Designing an antibody Fv against ribosomal protein uL24

The surface covered by this antibody consists of short strands and their neighbouring loops, where a hydrophobic patch and exposed backbone lie among lysines and arginines. It belongs to the large ribosomal subunit protein uL24 from an unclassified Candidatus Sumerlaeota.

Target sequence: MASRIRKGDLVYVASGDDKGVTGRVLTVLPREGKAIVEKVNMVTKHRRARGRGQVGGMVTQEAPIHLSKLALVDPKTSQPVRIRWEIRPDGTKARLSKKSGATI

Starting design: VH: QVQLQESGGGLVNLGGSMTLSCVASGFSFENRLMSWVRQTPEKTLELVAAILYDESNKYYPDTLKGRVTISRDNAKKTLYLQMSSLNFEDTALYYCARLNMALMAFDYWGQGTTVTVSS VL: DIELTQSPPSLPVSLGDQVSISCRSSQSLLDDDGENYLHWYLQKPGQSPKLVIYKASNRASGVPDRFSGSGSGTDFTLKISRVAAEDLGLYFCSQSFNPPITFGSGTKLEIK

Here is the predicted structure of the unmutated complex.
């Protein structure tokens, strides 16, 4: 079944603490219903020094965010986009913009 | 707190060029669509340019295309507007504004920098 | 471009009055998601614009409940139930339904 949100998609955060920010999906975590989005849902973690010459300390990284909080952005128009599905002759599903009909 | 501070305005001759800057603080500038909006002496508001967070898409009104360029430096949290071939209609107060993509509305505006075009 | 016509252009008031400001769009701003992409900004004297209402009827953060927005399609209204001194200034409607984002002509709310 084709996923609404895919790796590489341009998305915005529709709800929660990061509402209104945009970013690209770095990875999707299907079993958790979450994604990692570039520079979204940043958390601080303690990292121990590992090996000679490495410095431990505080790092920030993207924490997983629920897919339900994410919405698609059309990369051509930079505007929010809603999709519909079209079954293609080879059995795959295409994501099409509801407004323009273009493949997303 | 969210702050947007424009600079680079001033008096410029007809046909001249200038660059405006906007320094951001208090939010993740690198995640936001940013825009320039100007207010004419008649108090009319007009979108001048918009730029996606990674510069992959830029917008200009048809009347400004070819003489206005928006750019950003996310490391410096700075937005830029280059204008050339300035005419009297470009006299305005220029605002840096942040678009909230979930609202599709400008949720923060800077203080503005004034551009005055004279002969 | 979508044109927004505001009325009245100037609105003299007494503090405590209830007032309404109108915005009419040259085309419908109602999207197939059921939202109207019409927003209201207040520019107080000497200040930059601030968002008051987004998507026709939603108050922005920190906006008092004496502000309310209504309307759909082409006709929109901003109401202020008890005008306070801090509500005076220049009101703009704005649309983001279709590029470019455009602004209304403005309504100046001022003391009689």
């Amino acid at each position: 079944m084709a996923s609404r949100i895919r790796k590489g998609d341009l998305v915005y955060v529709a709800s929660g603490d990061d509402k209104g920010v945009t970013g690209r999906v770095l990875t999707v975590l299907p079993r958790e219903g979450k994604a990692i989005v570039e520079k979204v849902n940043m958390v601080t973690k303690h990292r121990r020094a590992r090996g000679r010459g490495q410095v431990g300390g505080m790092v920030t990284q993207e924490a997983p965010i629920h897919l339900s909080k994410l919405a698609l952005v059309d990369p051509k128009t930079s505007q929010p986009v809603r999709i519909r599905w079209e079954i293609r002759p080879d059995g795959t599903k295409a994501r099409l913009s509801k407004k323009s009909g273009a493949t997303i | 707190q969210v702050q947007l501070q424009e600079s680079g305005g001033g008096l410029v001759n007809l046909g001249g060029s200038m660059t405006l800057s906007c320094v951001a603080s208090g939010f993740s500038f690198e995640n936001r669509l940013m825009s320039w909006v100007r207010q004419t002496p008649e108090k009319t508001l007009e979108l001048v340019a918009a730029i996606l967070y990674d510069e992959s898409n830029k917008y200009y009104p048809d009347t400004l295309k070819g003489r206005v360029t928006i750019s950003r430096d996310n490391a410096k949290k700075t937005l830029y507007l280059q204008m050339s071939s300035l005419n009297f209609e470009d006299t305005a107060l220029y605002y840096c504004a942040r678009l909230n993509m979930a609202l599709m509305a400008f949720d923060y505006w800077g203080q503005g920098t004034t551009v005055t075009v004279s002969s | 471009d979508i044109e927004l016509t505001q009325s009245p252009p100037s609105l003299p008031v007494s503090l405590g009055d209830q007032v309404s400001i109108s915005c009419r769009s040259s085309q419908s701003l109602l999207d197939d998601d059921g939202e109207n992409y019409l927003h209201w900004y207040l520019q107080k004297p000497g200040q930059s614009p601030k968002l008051v209402i987004y998507k026709a009827s939603n108050r922005a953060s920190g906006v008092p409940d004496r502000f309310s927005g209504s309307g759909s399609g082409t006709d929109f209204t901003l109401k202020i139930s008890r005008v306070a001194a801090e509500d005076l200034g220049l009101y703009f409607c704005s649309q983001s339904f279709n590029p470019p984002i455009t602004f209304g002509s403005g309504t100046k709310l001022e003391i009689k």

Numbering is sequential along each chain and follows no antibody scheme. Binder residues are labelled heavy or light. All structures and outcomes were computed rather than measured, with each effect judged by comparing the predicted interfaces of two designs.

In the starting model, heavy CDR-H3 lay across target Tyr12, Val73 and Pro80, while CDR-H1 met the target strand from Gly20 to Thr22. CDR-H2 covered target Leu10 and Arg24, and the light chain reached target Gln79, Arg82 and Lys99. Each round made one substitution in the running best, initially this design.

Round 1. Heavy A102L ranked far worse than the starting design. The alanine, in CDR-H3, had rested against target Tyr12 and Lys19, and with leucine there the antibody could not be placed with confidence. A space that suited a methyl group probably had no room for a larger, branched side chain. Alanine was kept.

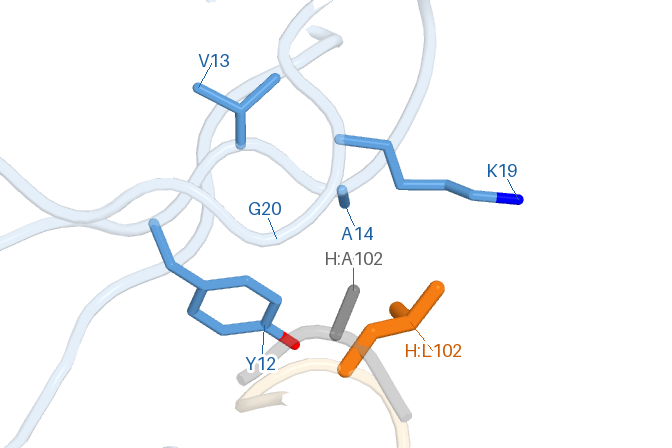
Heavy A102L is shown with the old side chain in gray, the new one in orange and target residues, including Tyr12 and Lys19, in blue. Each close-up shows one of several predicted models, with close polar atoms joined by dashes; the text counts only contacts that most of the models share.

Round 2. Heavy M104H, also in CDR-H3, brought a large predicted loss and was dropped. Methionine had lain against target Gln79 and Pro80, whereas the histidine variant gave no reliable model of the complex. A flexible, nonpolar chain can mould itself to a proline ring, which the shorter, more polar histidine may have been unable to do.

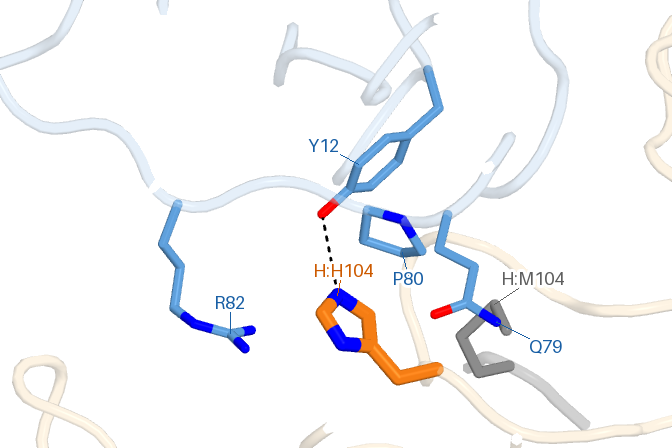
Heavy M104H is shown with target Tyr12, Gln79, Pro80 and Arg82.

Round 3. With heavy R32H in CDR-H1, the design ranked far worse. Arginine had made a hydrogen bond to the backbone of target Gly20 and leaned on target Val21. The variant's position on the target was uncertain, so its contacts could not be read, but histidine plausibly lacked the reach to follow this strand. The starting design remained the running best.

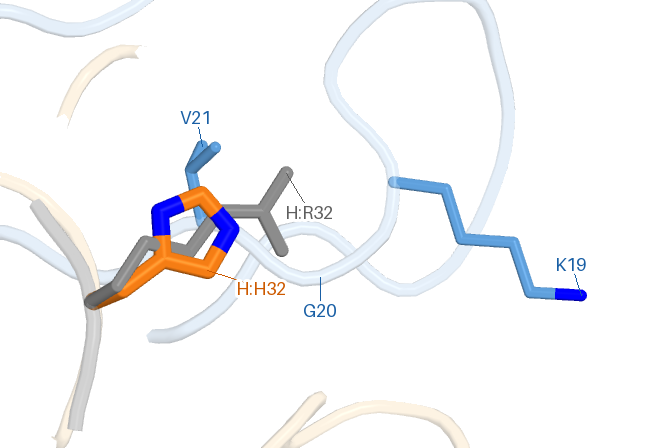
Heavy R32H appears beside target Lys19, Gly20 and Val21.

Round 4. Light P99N in CDR-L3 ranked better and became the running best. Proline had sat against target Gln79, while asparagine instead formed a hydrogen bond to the backbone of target Thr77. Loops often leave backbone groups free for an amide to pair with, which may explain the gain. It came even though heavy Asn31 stopped resting against target Lys39 and heavy Arg32 lost its bond to target Gly20.

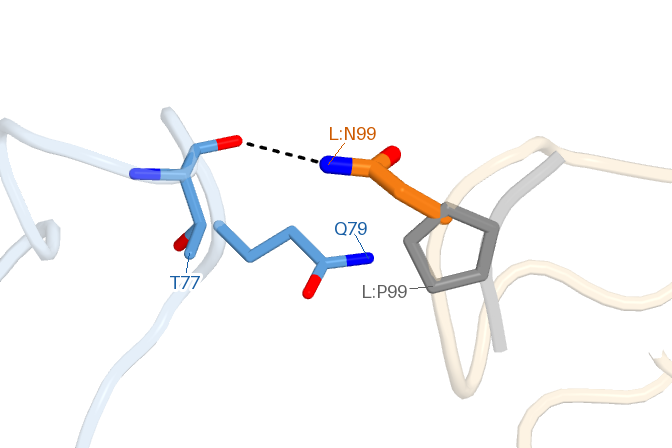
Light P99N is shown with target Thr77 and Gln79.

Round 5. Light F97V in CDR-L3 left the ranking about level. Phenylalanine had touched target Lys99 and also bonded to it through the binder's backbone. Valine gave up the packing but kept the hydrogen bond, suggesting that the aromatic ring added little. The substitution was not carried forward.

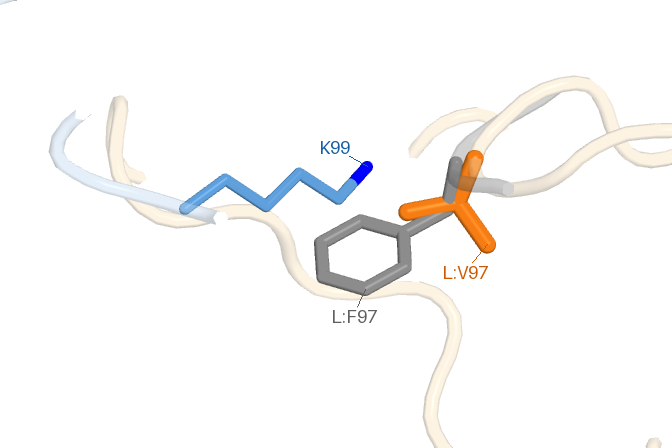
Light F97V appears next to target Lys99.

Round 6. Heavy A102I produced a large predicted loss against the running best. Alanine's fit against target Tyr12 and Lys19 gave way to a complex too uncertain to interpret. Isoleucine and leucine branch at different points yet fared alike, so bulk was the likelier problem than shape. Alanine again stayed.

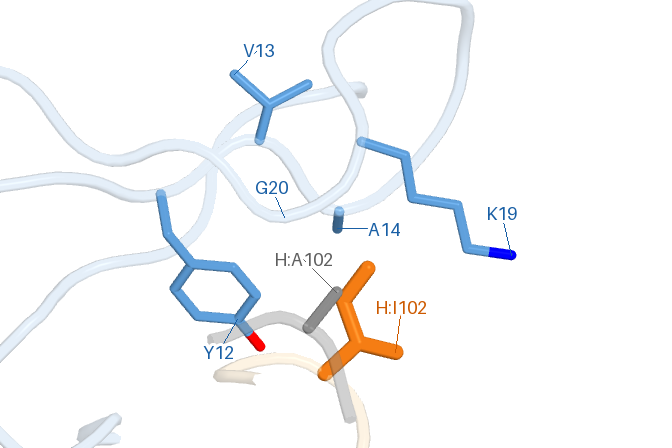
Heavy A102I is shown among target Tyr12, Val13, Ala14, Lys19 and Gly20.

Round 7. Heavy L52S in CDR-H2 ranked far worse and was discarded. The leucine had made a hydrophobic contact with target Leu10, and no dependable arrangement emerged with serine. A small polar residue would be expected to leave that part of the target's nonpolar patch poorly covered.

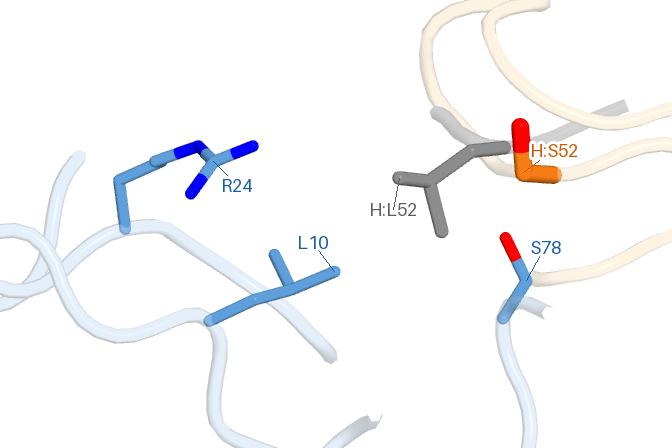
Heavy L52S is shown with target Leu10, Arg24 and Ser78.

Round 8. Heavy M101Q in CDR-H3 led to a large predicted loss. In the running best, methionine nestled among target Tyr12, Thr22 and Pro80, and its backbone paired with that of target Gly20. With glutamine, the prediction did not settle on a convincing complex. Because the side chains are similar in length, the likely fault was putting a polar amide in a mostly nonpolar site. Methionine was retained.

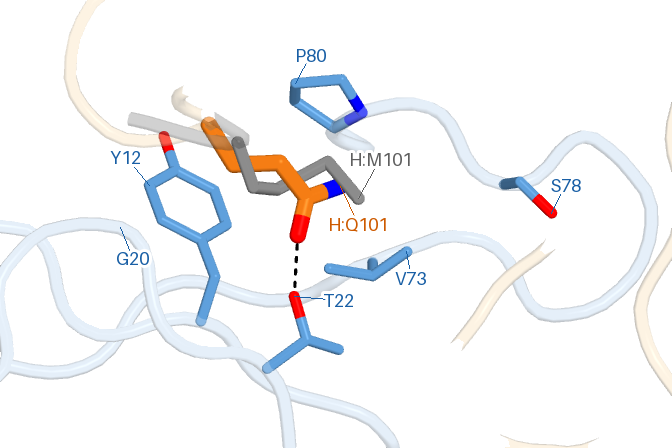
Heavy M101Q appears among target Tyr12, Gly20, Thr22, Val73 and Pro80.

Round 9. The CDR-H3 substitution heavy L99F ranked worse. Leucine had only grazed target Gly20, and phenylalanine made no lasting contact with the target. Elsewhere, hydrogen bonds disappeared between heavy Tyr53 and target Glu38, heavy Ser56 and target Arg24, and the backbones of heavy Met101 and target Gly20, although heavy Asn31 gained one to the backbone of target Thr22. The larger ring may have nudged the surrounding loops, showing how a residue with little direct contact can still matter. Leucine was kept.

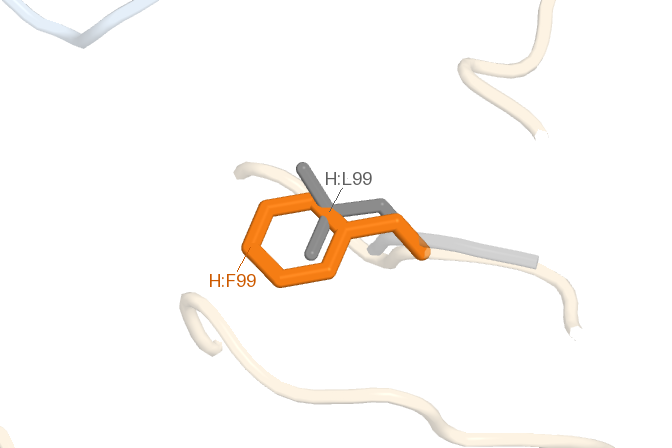
Heavy L99F is shown with no target residue near enough to be drawn.

Round 10. Light N99T ranked far worse, so asparagine stayed. Its hydrogen bond to the backbone of target Thr77 had no readable counterpart, since the threonine variant could not be reliably positioned. Losing that bond would not fully explain the result, because the original proline lacked it too. Threonine branches close to the backbone and may have crowded the site or altered CDR-L3.

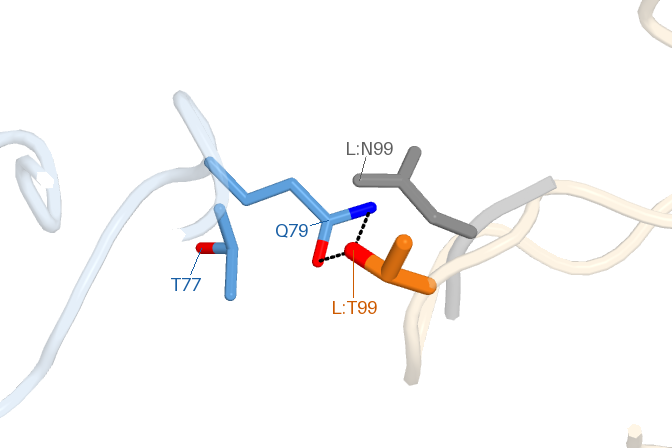
Light N99T appears beside target Thr77 and Gln79.

Round 11. With light D32F in CDR-L1, the design ranked about the same. Aspartate had formed a salt bridge with target Arg82, bonded to it through the binder's backbone and touched target Lys98. Phenylalanine lay against target Lys98 and Lys99 instead. Lysine has a long hydrocarbon stem, so the new packing may have offset the lost polar contacts. The running best was unchanged.

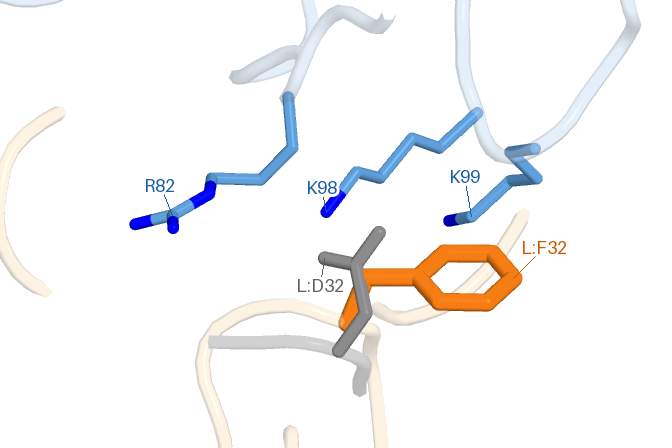
Light D32F is shown with target Arg82, Lys98 and Lys99.

Round 12. Light D32H gave neither a clear predicted gain nor a loss, and was not adopted. Histidine kept the contact with target Lys98 but none with target Arg82. Hydrogen bonds from heavy Tyr53 to target Glu38 and from light Asn99 to target Thr77 also vanished. The position appeared tolerant, and the level outcome cautions against crediting round 4 entirely to the bond with target Thr77.

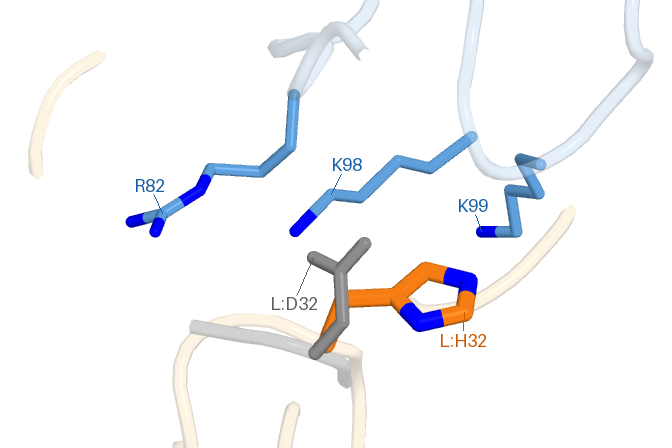
Light D32H appears with target Arg82, Lys98 and Lys99.

Round 13. Heavy Y53H in CDR-H2 gave a predicted gain and joined light P99N in the running best. Tyrosine had covered target Thr22 and Gly23 while bonding to target Glu38 and the backbone of target Arg24. Histidine kept that cover but bonded to target Thr22 instead. Nearby, heavy Asn31 gained a hydrogen bond to the backbone of target Thr22 and heavy Arg32 regained its bond to target Gly20, while heavy Asn57 lost one to the backbone of target Pro75. The smaller ring may have let CDR-H1 sit more snugly along the strand.

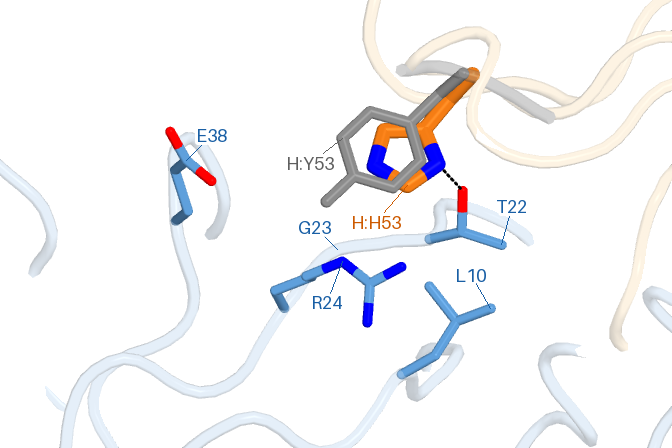
Heavy Y53H is shown with target Leu10, Thr22, Gly23, Arg24 and Glu38.

Round 14. Heavy D54F in CDR-H2 ranked far worse and was set aside. Aspartate's salt bridge with target Arg24 was replaced by a ring lying against target Leu10 and Arg24. Hydrogen bonds were lost from heavy His53 to target Thr22, heavy Ser56 to target Arg24 and heavy Asn57 to the backbone of target Lys76. Heavy Asn57 bonded to the backbone of target Pro75 instead, and heavy Asn31 and Met104 gained packing with target Lys39 and Gln79, respectively. These additions apparently could not replace the charge pairing and the polar network around it.

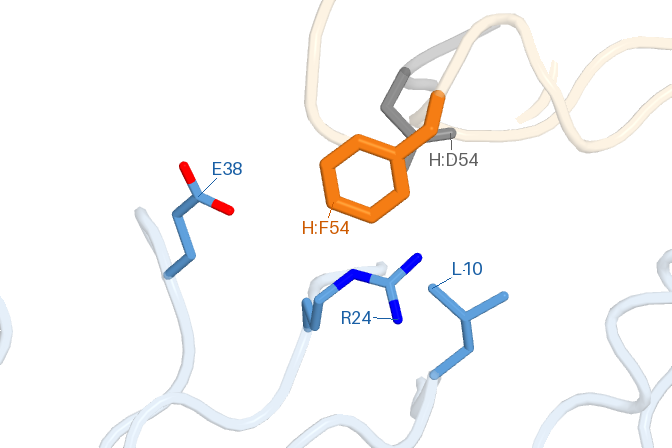
Heavy D54F appears beside target Leu10, Arg24 and Glu38.

Round 15. Heavy L52G resulted in a large predicted loss, and leucine was retained. Glycine removed the side chain that met target Leu10, leaving no trustworthy placement of the antibody. Added flexibility may have contributed, but the similar result with serine points to the missing hydrophobic contact as the shared cause.

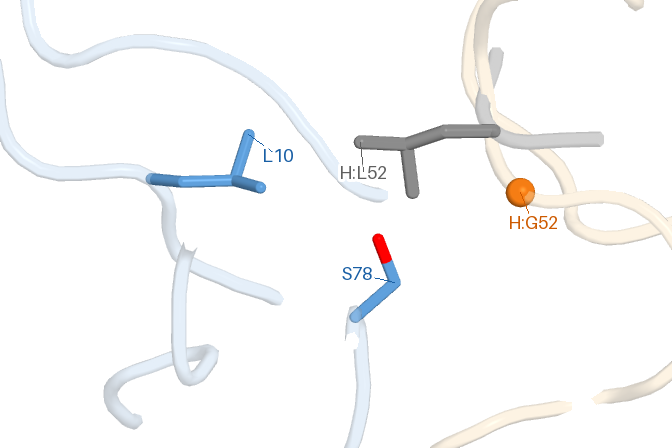
Heavy L52G is shown with target Leu10 and Ser78.

The best design overall was heavy Y53H/light P99N. It ranked far better than the start, and its interface was predicted with moderate confidence.

Final design: VH: QVQLQESGGGLVNLGGSMTLSCVASGFSFENRLMSWVRQTPEKTLELVAAILHDESNKYYPDTLKGRVTISRDNAKKTLYLQMSSLNFEDTALYYCARLNMALMAFDYWGQGTTVTVSS VL: DIELTQSPPSLPVSLGDQVSISCRSSQSLLDDDGENYLHWYLQKPGQSPKLVIYKASNRASGVPDRFSGSGSGTDFTLKISRVAAEDLGLYFCSQSFNNPITFGSGTKLEIK

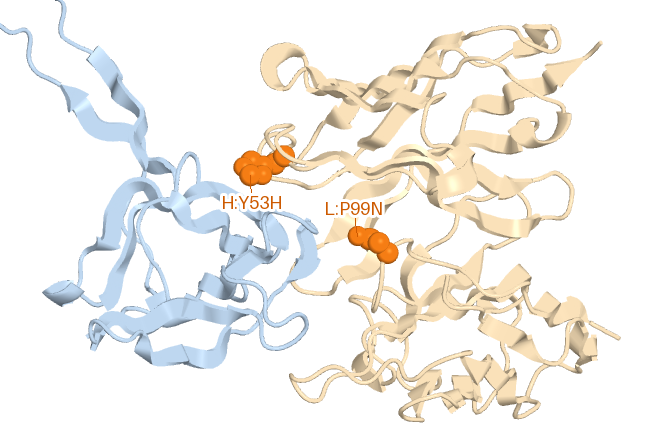
The whole final complex is shown with the target in pale blue, the binder in pale orange and the side chains of heavy Y53H/light P99N as orange spheres.

On this target, the predictions favor closely fitted nonpolar side chains over the hydrophobic patch. These are heavy Leu52 on target Leu10, heavy Met101 among target Tyr12, Thr22, Val73 and Pro80, heavy Met104 on target Pro80, and the small heavy Ala102 beside target Tyr12 and Lys19. Around the patch, they favor well-matched polar partners: heavy Asp54 for target Arg24, the long heavy Arg32 along target Gly20 and Val21, the compact heavy His53 at target Thr22, and an amide at light 99, although its bond to target Thr77 was absent from the final model.

Light 32 and light 97 tolerated the substitutions tried, without a predicted gain. The predictions argue against added bulk at heavy 102 or heavy 99, a small residue at heavy 52, polar replacements for either methionine, histidine at heavy 32 and threonine at light 99. They also favor keeping the negative charge opposite target Arg24 over trading it for more hydrophobic contact.